# Designing a minibinder against a Trebouxiophyceae ACB domain

The target was an ACB (acyl-CoA-binding) domain-containing protein from the green algae Trebouxiophyceae, and the sequence used may be a single domain of it.

Target sequence: MLESSAKLRIEESFKKAAEEAKSLPSNVTNEDKLILYGLYKQATMGDNTGDRPGVFNQTGRAKHDAWEAQKGKGKDTAMEEYIMKVQTLQEKYAS

The binding site was mostly helical. It combined hydrophobic and aromatic target residues (L34, L36, Y37, Y40) with lysines (K22, K33, K63), the acidic E19 and a loop running from L24 to N27.

Starting binder: YLYLYKYIKKNNNKKYLIKFIEIMDLIRKSGGSPRERRRAVAMALAWLDFLVDLEEEERRKKSQ

Backbone model:
């Protein structure tokens, strides 16, 4: 009962954090942005099972590597880290 | 530069084009090496592609 309610709260916070990520300032570092991407993919899809894109697709490689870096992390853990990361970035860039 | 053109045509979205231009300007102002700037562009495109995917996923769910 309490566990189900806590899980629903985490999922709601994760969805809110994903929406708020769209409004992060443009000067947030690319490294932090890709960490968010990797956590999102790990949280929603689990471990990356795809092949790394070829060298001519550098954007695709960046996405692949960011997701791969989160491999092995539980989906709930990835959700929590995503939520915390967005909050941290919002506070860092608010002032 | 080919990635910017491709991105504009694919998404036809002024909001993300404006964000991309702002990010490109920040990269230019950073004073990084050409290699560092090329890497930064690839990473910026990855992020913008992610944001587009998020909006497309929400639109599909709302259209059910």
């Amino acid at each position: 009962m309490l566990e189900s309610s806590a899980k629903l709260r985490i999922e709601e916070s994760f969805k809110k954090a994903a929406e708020e990520a769209k409004s992060l300032p443009s000067n947030v570092t690319n490294e932090d942005k890709l960490i968010l991407y990797g956590l999102y993919k790990q949280a929603t899809m689990g471990d990356n099972t795809g092949d790394r894109p070829g060298v001519f697709n550098q954007t695709g490689r960046a996405k692949h590597d960011a997701w791969e870096a989160q491999k092995g992390k539980g989906k709930d853990t990835a959700m929590e880290e995503y939520i915390m990361k967005v909050q941290t970035l919002q506070e860092k860039y608010a002032s | 530069y080919l990635y910017l053109y491709k991105y504009i045509k694919k998404n036809n979205n002024k909001k993300y084009l404006i964000k991309f231009i702002e990010i490109m300007d920040l990269i230019r102002k950073s004073g990084g090496s050409p290699r560092e700037r090329r890497r930064a562009v690839a990473m910026a495109l990855a992020w913008l592609d992610f944001l587009v995917d998020l909006e497309e996923e929400e639109r599909r769910k709302k259209s059910q």

This 64-residue minibinder had three helices. Helix 3 supplied most of the interface, helix 2 met the target loop, and helix 1 made no lasting contact. Each step applied several substitutions to the best design so far. All structures and binding outcomes here were computed, and none was measured.

## Step 1: L2G, D49E, E58S

With L2G, D49E and E58S, the binder was predicted to bind more tightly, and all three were kept. In helix 3, E58 had formed a salt bridge with target K22 but sat near the like charge of target E19. Neutral S58 hydrogen-bonded to the same lysine, plausibly easing the repulsion. Binder E49 preserved the salt bridge to target K63, and position 2 stayed off the interface. No substitution could be credited alone.

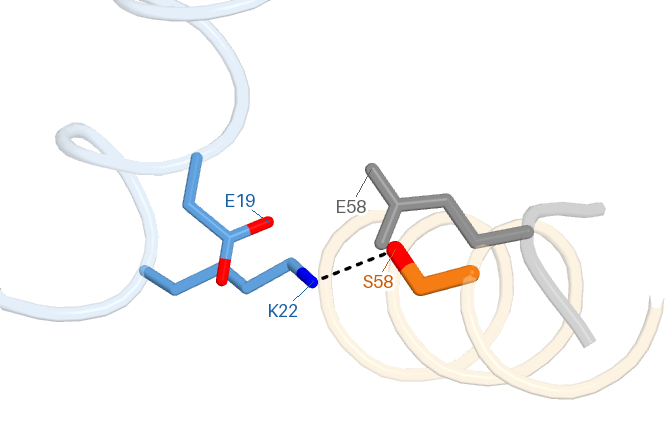
E58S beside target E19 and K22, with the old side chain in gray, the new one in orange and target residues in blue. The close-ups each come from a single predicted structure, whose polar contacts are dashed; the text follows the consensus of the predictions, so the two can differ.

## Step 2: I23R, A40T, L51R

I23R, A40T and L51R made predicted binding much weaker and were dropped. Binder I23 had rested against target S26 and binder L51 against target K22, while A40 had a backbone hydrogen bond with target N30. The variant could not be placed reliably on the target. An arginine beside a target lysine may have been repelled.

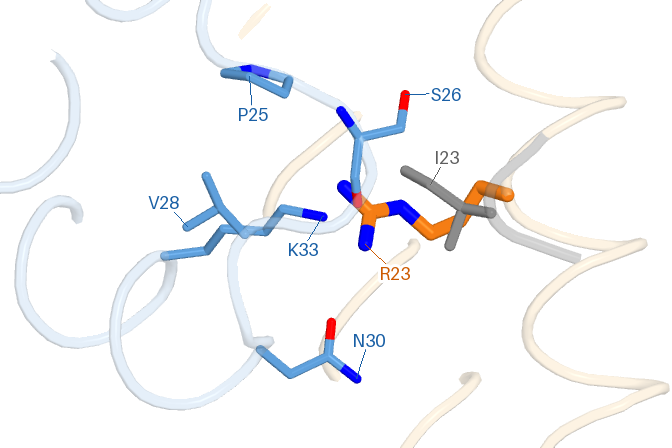
I23R overlaid on the earlier pose, near target P25, S26 and N30.

## Step 3: E22F, E49V, F50L

The variant carrying E22F, E49V and F50L was predicted to bind far more weakly and was discarded. Its position on the target was uncertain. It had given up the glutamates that hydrogen-bonded to target S26 and paired with target K63, along with the ring that lay against target Y37 and Y40. Any of these losses could have mattered.

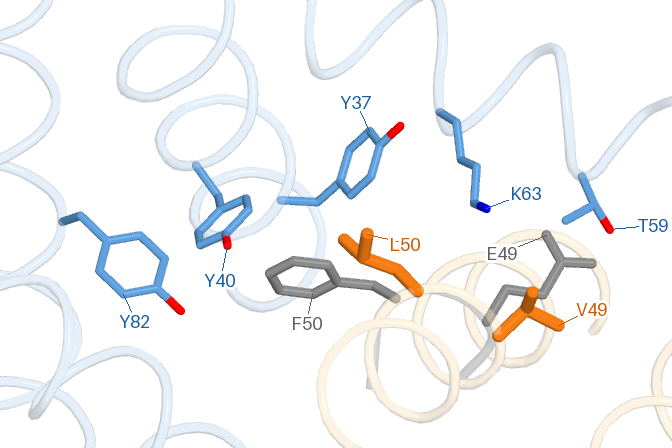
F50L and E49V overlaid on the earlier pose, with target Y37, Y40 and K63.

## Step 4: G2L, K14D, E49D, S58E

G2L, K14D, E49D and S58E weakened predicted binding and were not kept. They undid step 1 and added an aspartate in helix 2, outside the interface. Binder D49 still paired with target K63, while E58 regained both its salt bridge to target K22 and its closeness to target E19. This fitted the idea of repulsion at position 58 without isolating it.

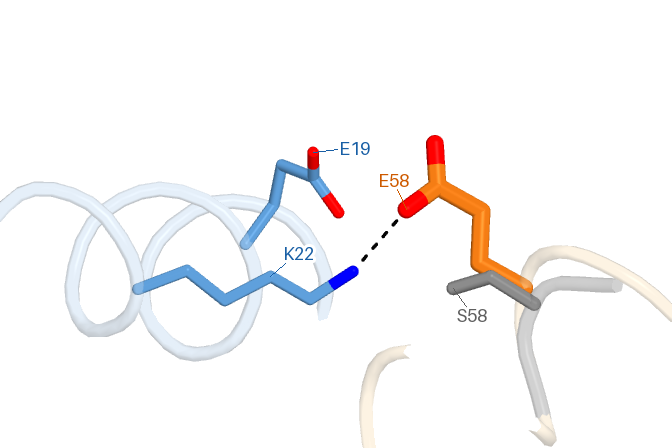
S58E with target E19 and K22.

## Step 5: A42S, D53Y, L54E

After A42S, D53Y and L54E, all in helix 3, the binder was predicted to bind much more weakly, so the set was rejected. Binder A42 had touched target Q58, D53 had grazed target K63, and L54 had nestled against target K22 and Y40. No dependable complex emerged, but putting a charge into the leucine's packing site was a plausible cost.

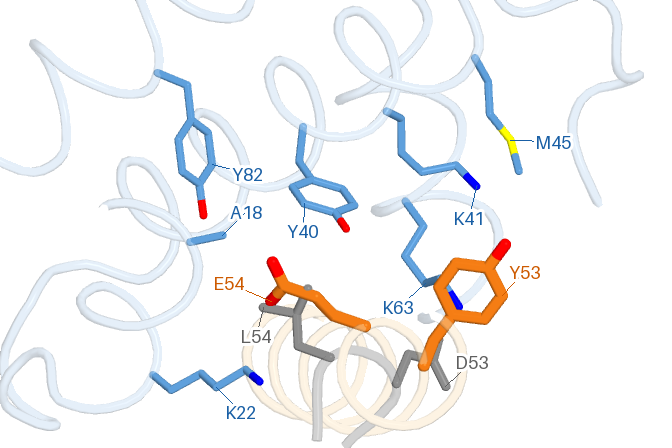
L54E and D53Y among target A18, K22, Y40 and K63.

## Step 6: A42S, M43N, L54W

Combining A42S, M43N and L54W caused a large drop in predicted binding, and none was retained. Binder M43 had lain against target N30 and L34, and the shorter, polar asparagine would probably cover that leucine poorly. Tryptophan may also have been too bulky beside target K22 and Y40, though the modelled arrangement was too uncertain to tell.

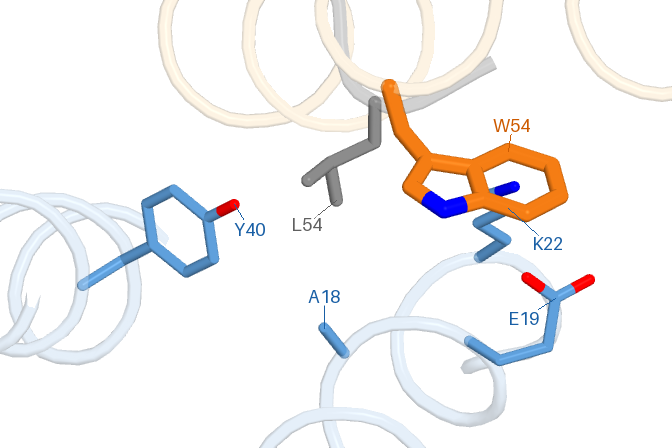
L54W overlaid on the earlier pose, with target A18, E19, K22 and Y40.

## Step 7: E49H, L54I, S58T

E49H, L54I and S58T gave a design predicted to bind far more weakly, which was set aside. It had no trustworthy placement. Histidine removed the negative charge facing target K63. Isoleucine and threonine branch close to the backbone and suit helices only moderately, so they may have disturbed the stretch facing target K22.

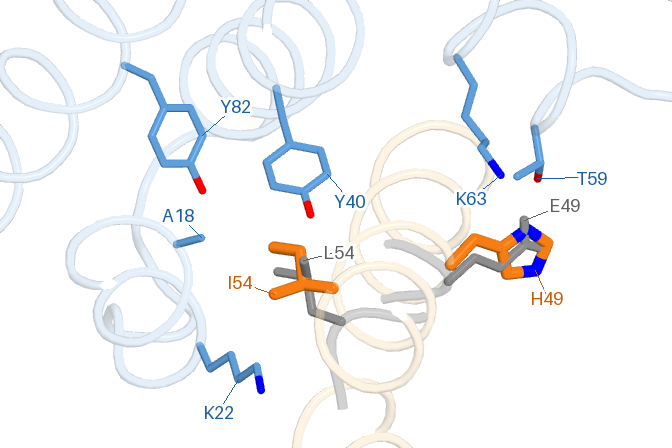
L54I and E49H with target K22, Y40 and K63.

## Step 8: W47D, E55W, E57F

With W47D, E55W and E57F, predicted binding fell sharply, and the best design so far stood. Binder W47 had covered target K33 and L36, E55 had paired with target K22, and E57 had hydrogen-bonded to target Y40. New contacts could not be assigned, but aspartate lacks tryptophan's broad nonpolar face, and neither aromatic replacement offers a carboxylate.

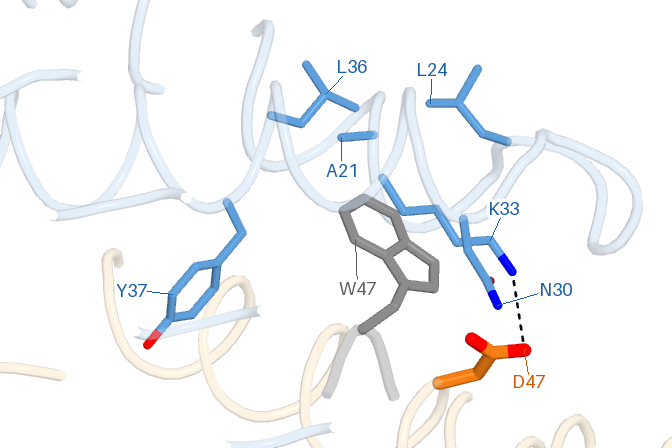
W47D near target K33, L36 and Y37.

## Step 9: K6I, I21K, R35A

K6I, I21K and R35A, one in each helix, left predicted binding about the same and were not carried forward. None of these positions had a persistent target contact before or after, which fitted the lack of effect.

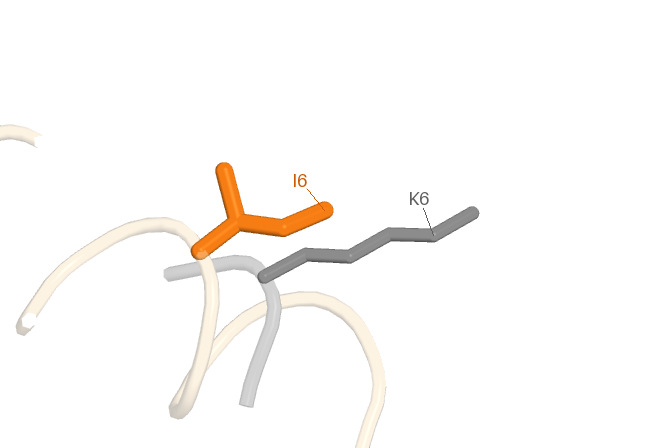
K6I, with no target residue near enough to draw.

## Step 10: K19Y, E22N, A46S, W47D

The binder bearing K19Y, E22N, A46S and W47D was predicted to bind much more weakly and was abandoned. In helix 2, K19 had hydrogen-bonded to the backbone of target L24, and E22 to target S26. In helix 3, A46 had met target K63, and W47 target K33 and L36. Disturbing both helices at once may explain why no convincing complex was found.

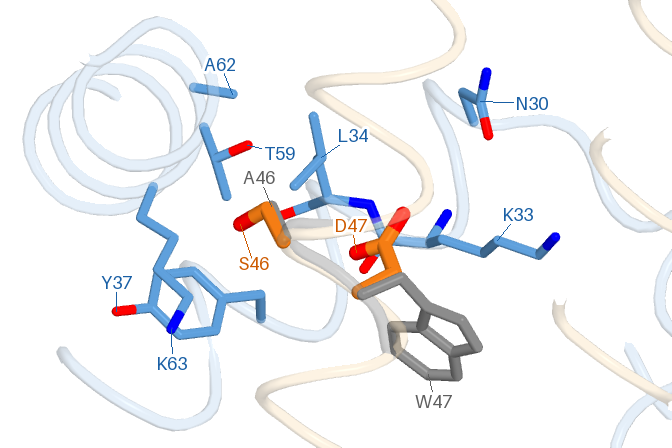
W47D and A46S overlaid on the earlier pose, with target K33, L34, Y37 and K63.

## Step 11: L26I, G32L, D53E

L26I, G32L and D53E tightened predicted binding and entered the best design so far. Binder D53 had only brushed target K63, whereas E53, one methylene longer, formed a salt bridge with it. That extra reach was the likeliest explanation, though it was not tested alone. Binder I26 kept the packing against target S26 and N27, and loop position 32 remained out of contact.

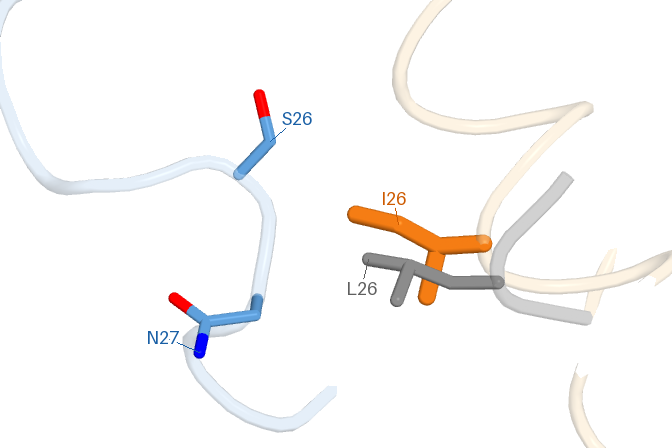
L26I against target S26 and N27.

## Step 12: I18K, R39L, F50H

Given I18K, R39L and F50H, the design was predicted to bind more weakly, and the changes were dropped. Binder H50 still lay against target Y37 and Y40, but its smaller, more polar ring may have suited them less. Position 18 stayed clear, L39 grazed target Q58, and L51 gained contact with target K22. Meanwhile helix 2 lost the E22 hydrogen bond to target S26 and the I26 packing against target S26 and N27.

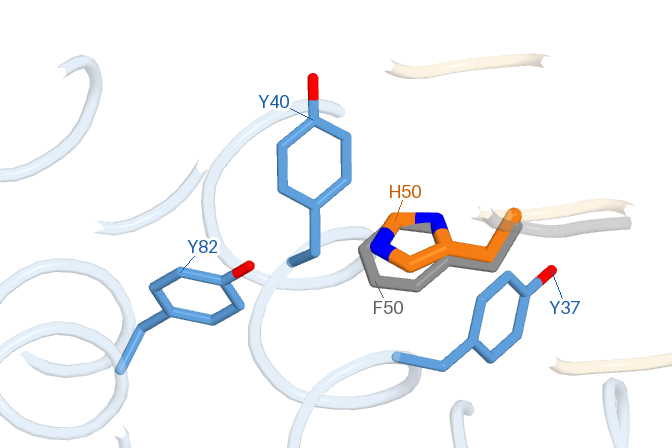
F50H with target Y37, Y40 and Y82.

## Step 13: M43S, L45Y, W47V

M43S, L45Y and W47V led to weaker predicted binding and were not adopted. Binder M43 had spanned target N30, E31 and L34, but serine scarcely reached that patch. V47 met target N30, K33 and L34, leaving target L36 to binder F50. Y45 touched target T59 as leucine had. The I26 contacts with the target loop and the A40 backbone bond with target N30 disappeared, suggesting that the smaller side chains let the binder shift.

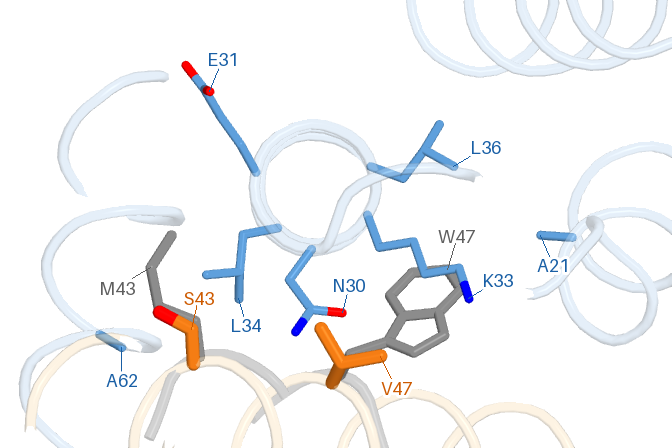
W47V and M43S with target N30, E31, K33, L34 and L36.

## Step 14: E22D, A40E, E49D, F50R

For E22D, A40E, E49D and F50R, the prediction was far weaker binding, and the variant was discarded. Its binding geometry was unresolved. Arginine put a charge where F50 had met the target tyrosines, and E40 may have crowded target N30. Binder D49 was a less likely cause of so large a drop, having paired with target K63 in earlier designs.

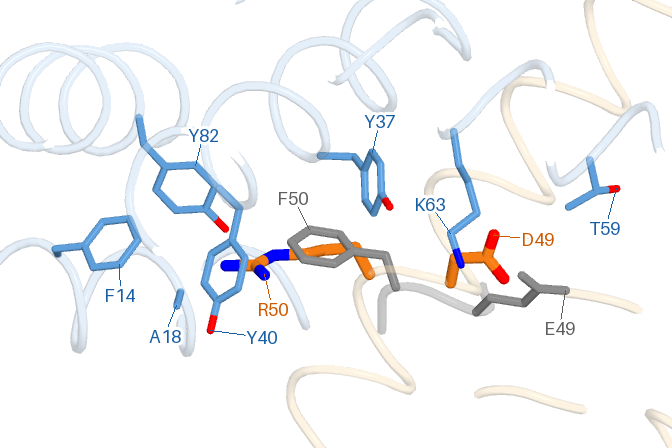
F50R and E49D overlaid on the earlier pose, with target Y37, Y40 and K63.

## Step 15: K6D, I8M, Y16L, K61R

K6D, I8M, Y16L and K61R produced a binder predicted to bind more tightly, which became the best design so far. Near the end of helix 3, R61 leaned on target K15, where the binder's lysine had made no stable contact. The other three positions stayed off the interface, while binder K19 gained packing against target S23, and L51 against target K22. These additions may have helped, but their separate effects were unknown.

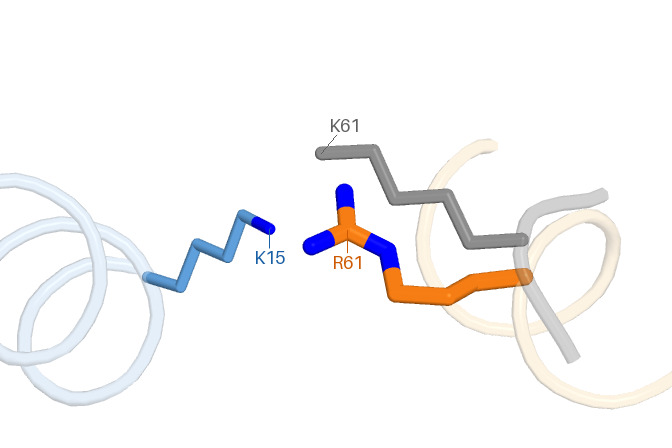
K61R beside target K15.

## Step 16: A40H, A46Q, E55W

A40H, A46Q and E55W greatly weakened predicted binding and were rejected. The binder's two alanines had sat against target N30 and K63, where larger side chains may not have fitted. Tryptophan also removed the E55 charge that paired with target K22. Without a reliable complex, these causes could not be distinguished.

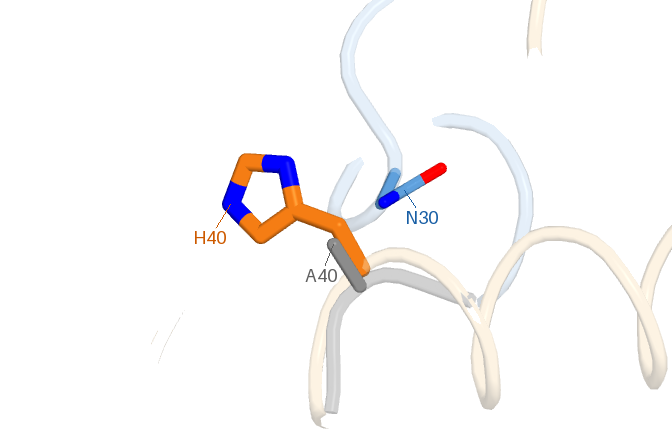
A40H overlaid on the earlier pose, next to target N30.

## Step 17: Y3M, E49W, L54Y, R61Q

With Y3M, E49W, L54Y and R61Q, the binder was predicted to bind much more weakly and went no further. Y54 kept the leucine's contacts with target K22 and Y40, added target A18 and E19, and hydrogen-bonded to the latter. However, W49 only skimmed target T59 and K63, with no salt bridge, and Q61 hardly reached target K15. Binder K19 lost its packing with target S23, and S58 a hydrogen bond it had by then formed with target E19. Position 3 remained out of contact. The losses apparently outweighed any benefit from the tyrosine.

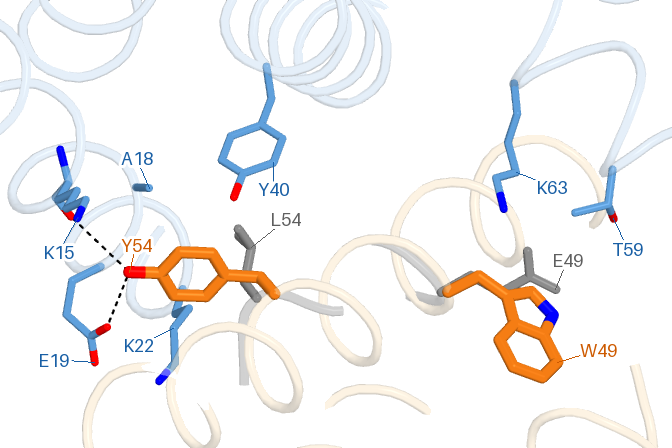
L54Y and E49W with target A18, E19, K22, Y40, T59 and K63.

## Step 18: E22Y, W47D, E49D

E22Y, W47D and E49D brought a steep fall in predicted binding and were not kept. The variant had no credible position on the target. Since D49 had previously reached target K63, suspicion fell more on losing the W47 packing against target K33 and L36, or the E22 hydrogen bond to target S26.

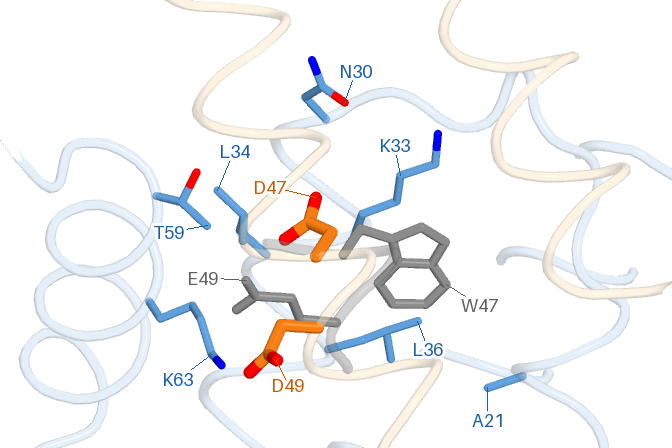
W47D and E49D overlaid on the earlier pose, with target K33, L36 and K63.

## Step 19: N13H, F20H, I26L, V41I

The design with N13H, F20H, I26L and V41I was predicted to bind more tightly, and all four were kept. The restored L26 rested against target S26 and N27 just as isoleucine had, and the other three positions had no lasting contact in either form. Elsewhere, binder L54 gained packing against target A18, while E55 came near the like-charged target E19. These mixed changes did not clearly explain the gain.

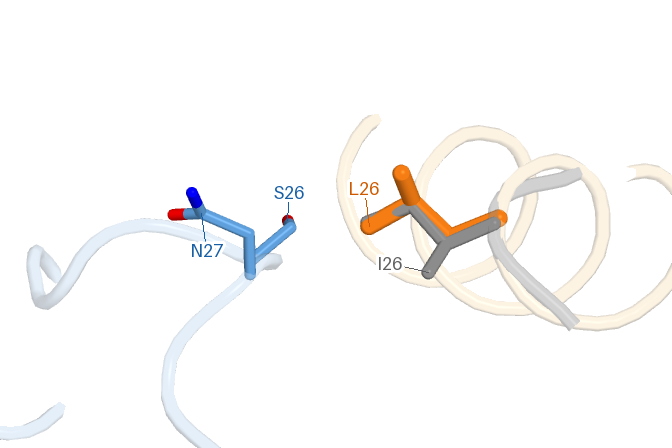
I26L against target S26 and N27.

## The final design

Step 19 gave the best design overall: YGYLYDYMKKNNHKKLLIKHIEIMDLIRKSGLSPRERRRAIAMALAWLEFLVELEEESRRRKSQ

It was predicted to bind far more tightly than the start, with a confidently modelled interface. It carried L2G, K6D, I8M, N13H, Y16L, F20H, G32L, V41I, D49E, D53E, E58S and K61R. Most lay outside the interface, and the contacts seen earlier for binder E53, S58 and R61 were not among those in the final model.

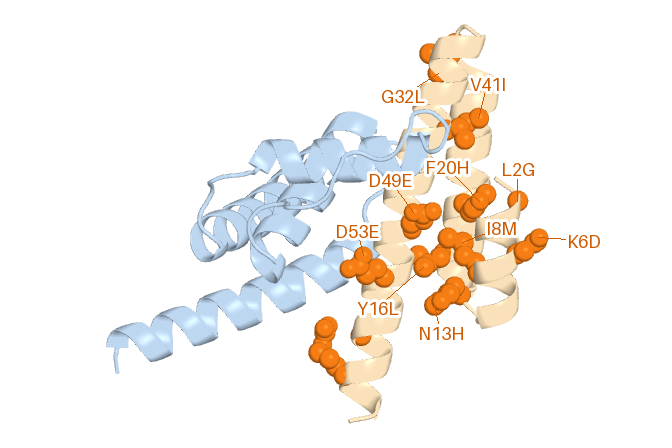
The final complex, with the target in pale blue, the binder in pale orange and side chains that differ from the start as orange spheres.

## What this target wants from a binder

The predictions favored a hydrophobic stripe along binder helix 3: M43 against target N30, E31 and L34, the large ring of W47 against target K33 and L36, F50 against target Y37 and Y40, and L54 against target A18, K22 and Y40. Small alanines at binder positions 40, 42 and 46 accompanied it.

Around that stripe, they favored binder glutamates at 49 and possibly 53 for target K63, at 55 for target K22 and at 57 for target Y40, with neutral serine at 58 near target E19. Helix 2 held the target loop through hydrogen bonds from K19 and E22 and packing from I23 and L26.

Because substitutions always came in groups, each preference was an inference. On that basis, the predictions argued against shrinking or charging the hydrophobic stripe, enlarging the alanines, or replacing the hydrogen-bonding and salt-bridging glutamates with hydrophobic side chains. Every predicted gain left that core intact and changed its edges or positions away from the target.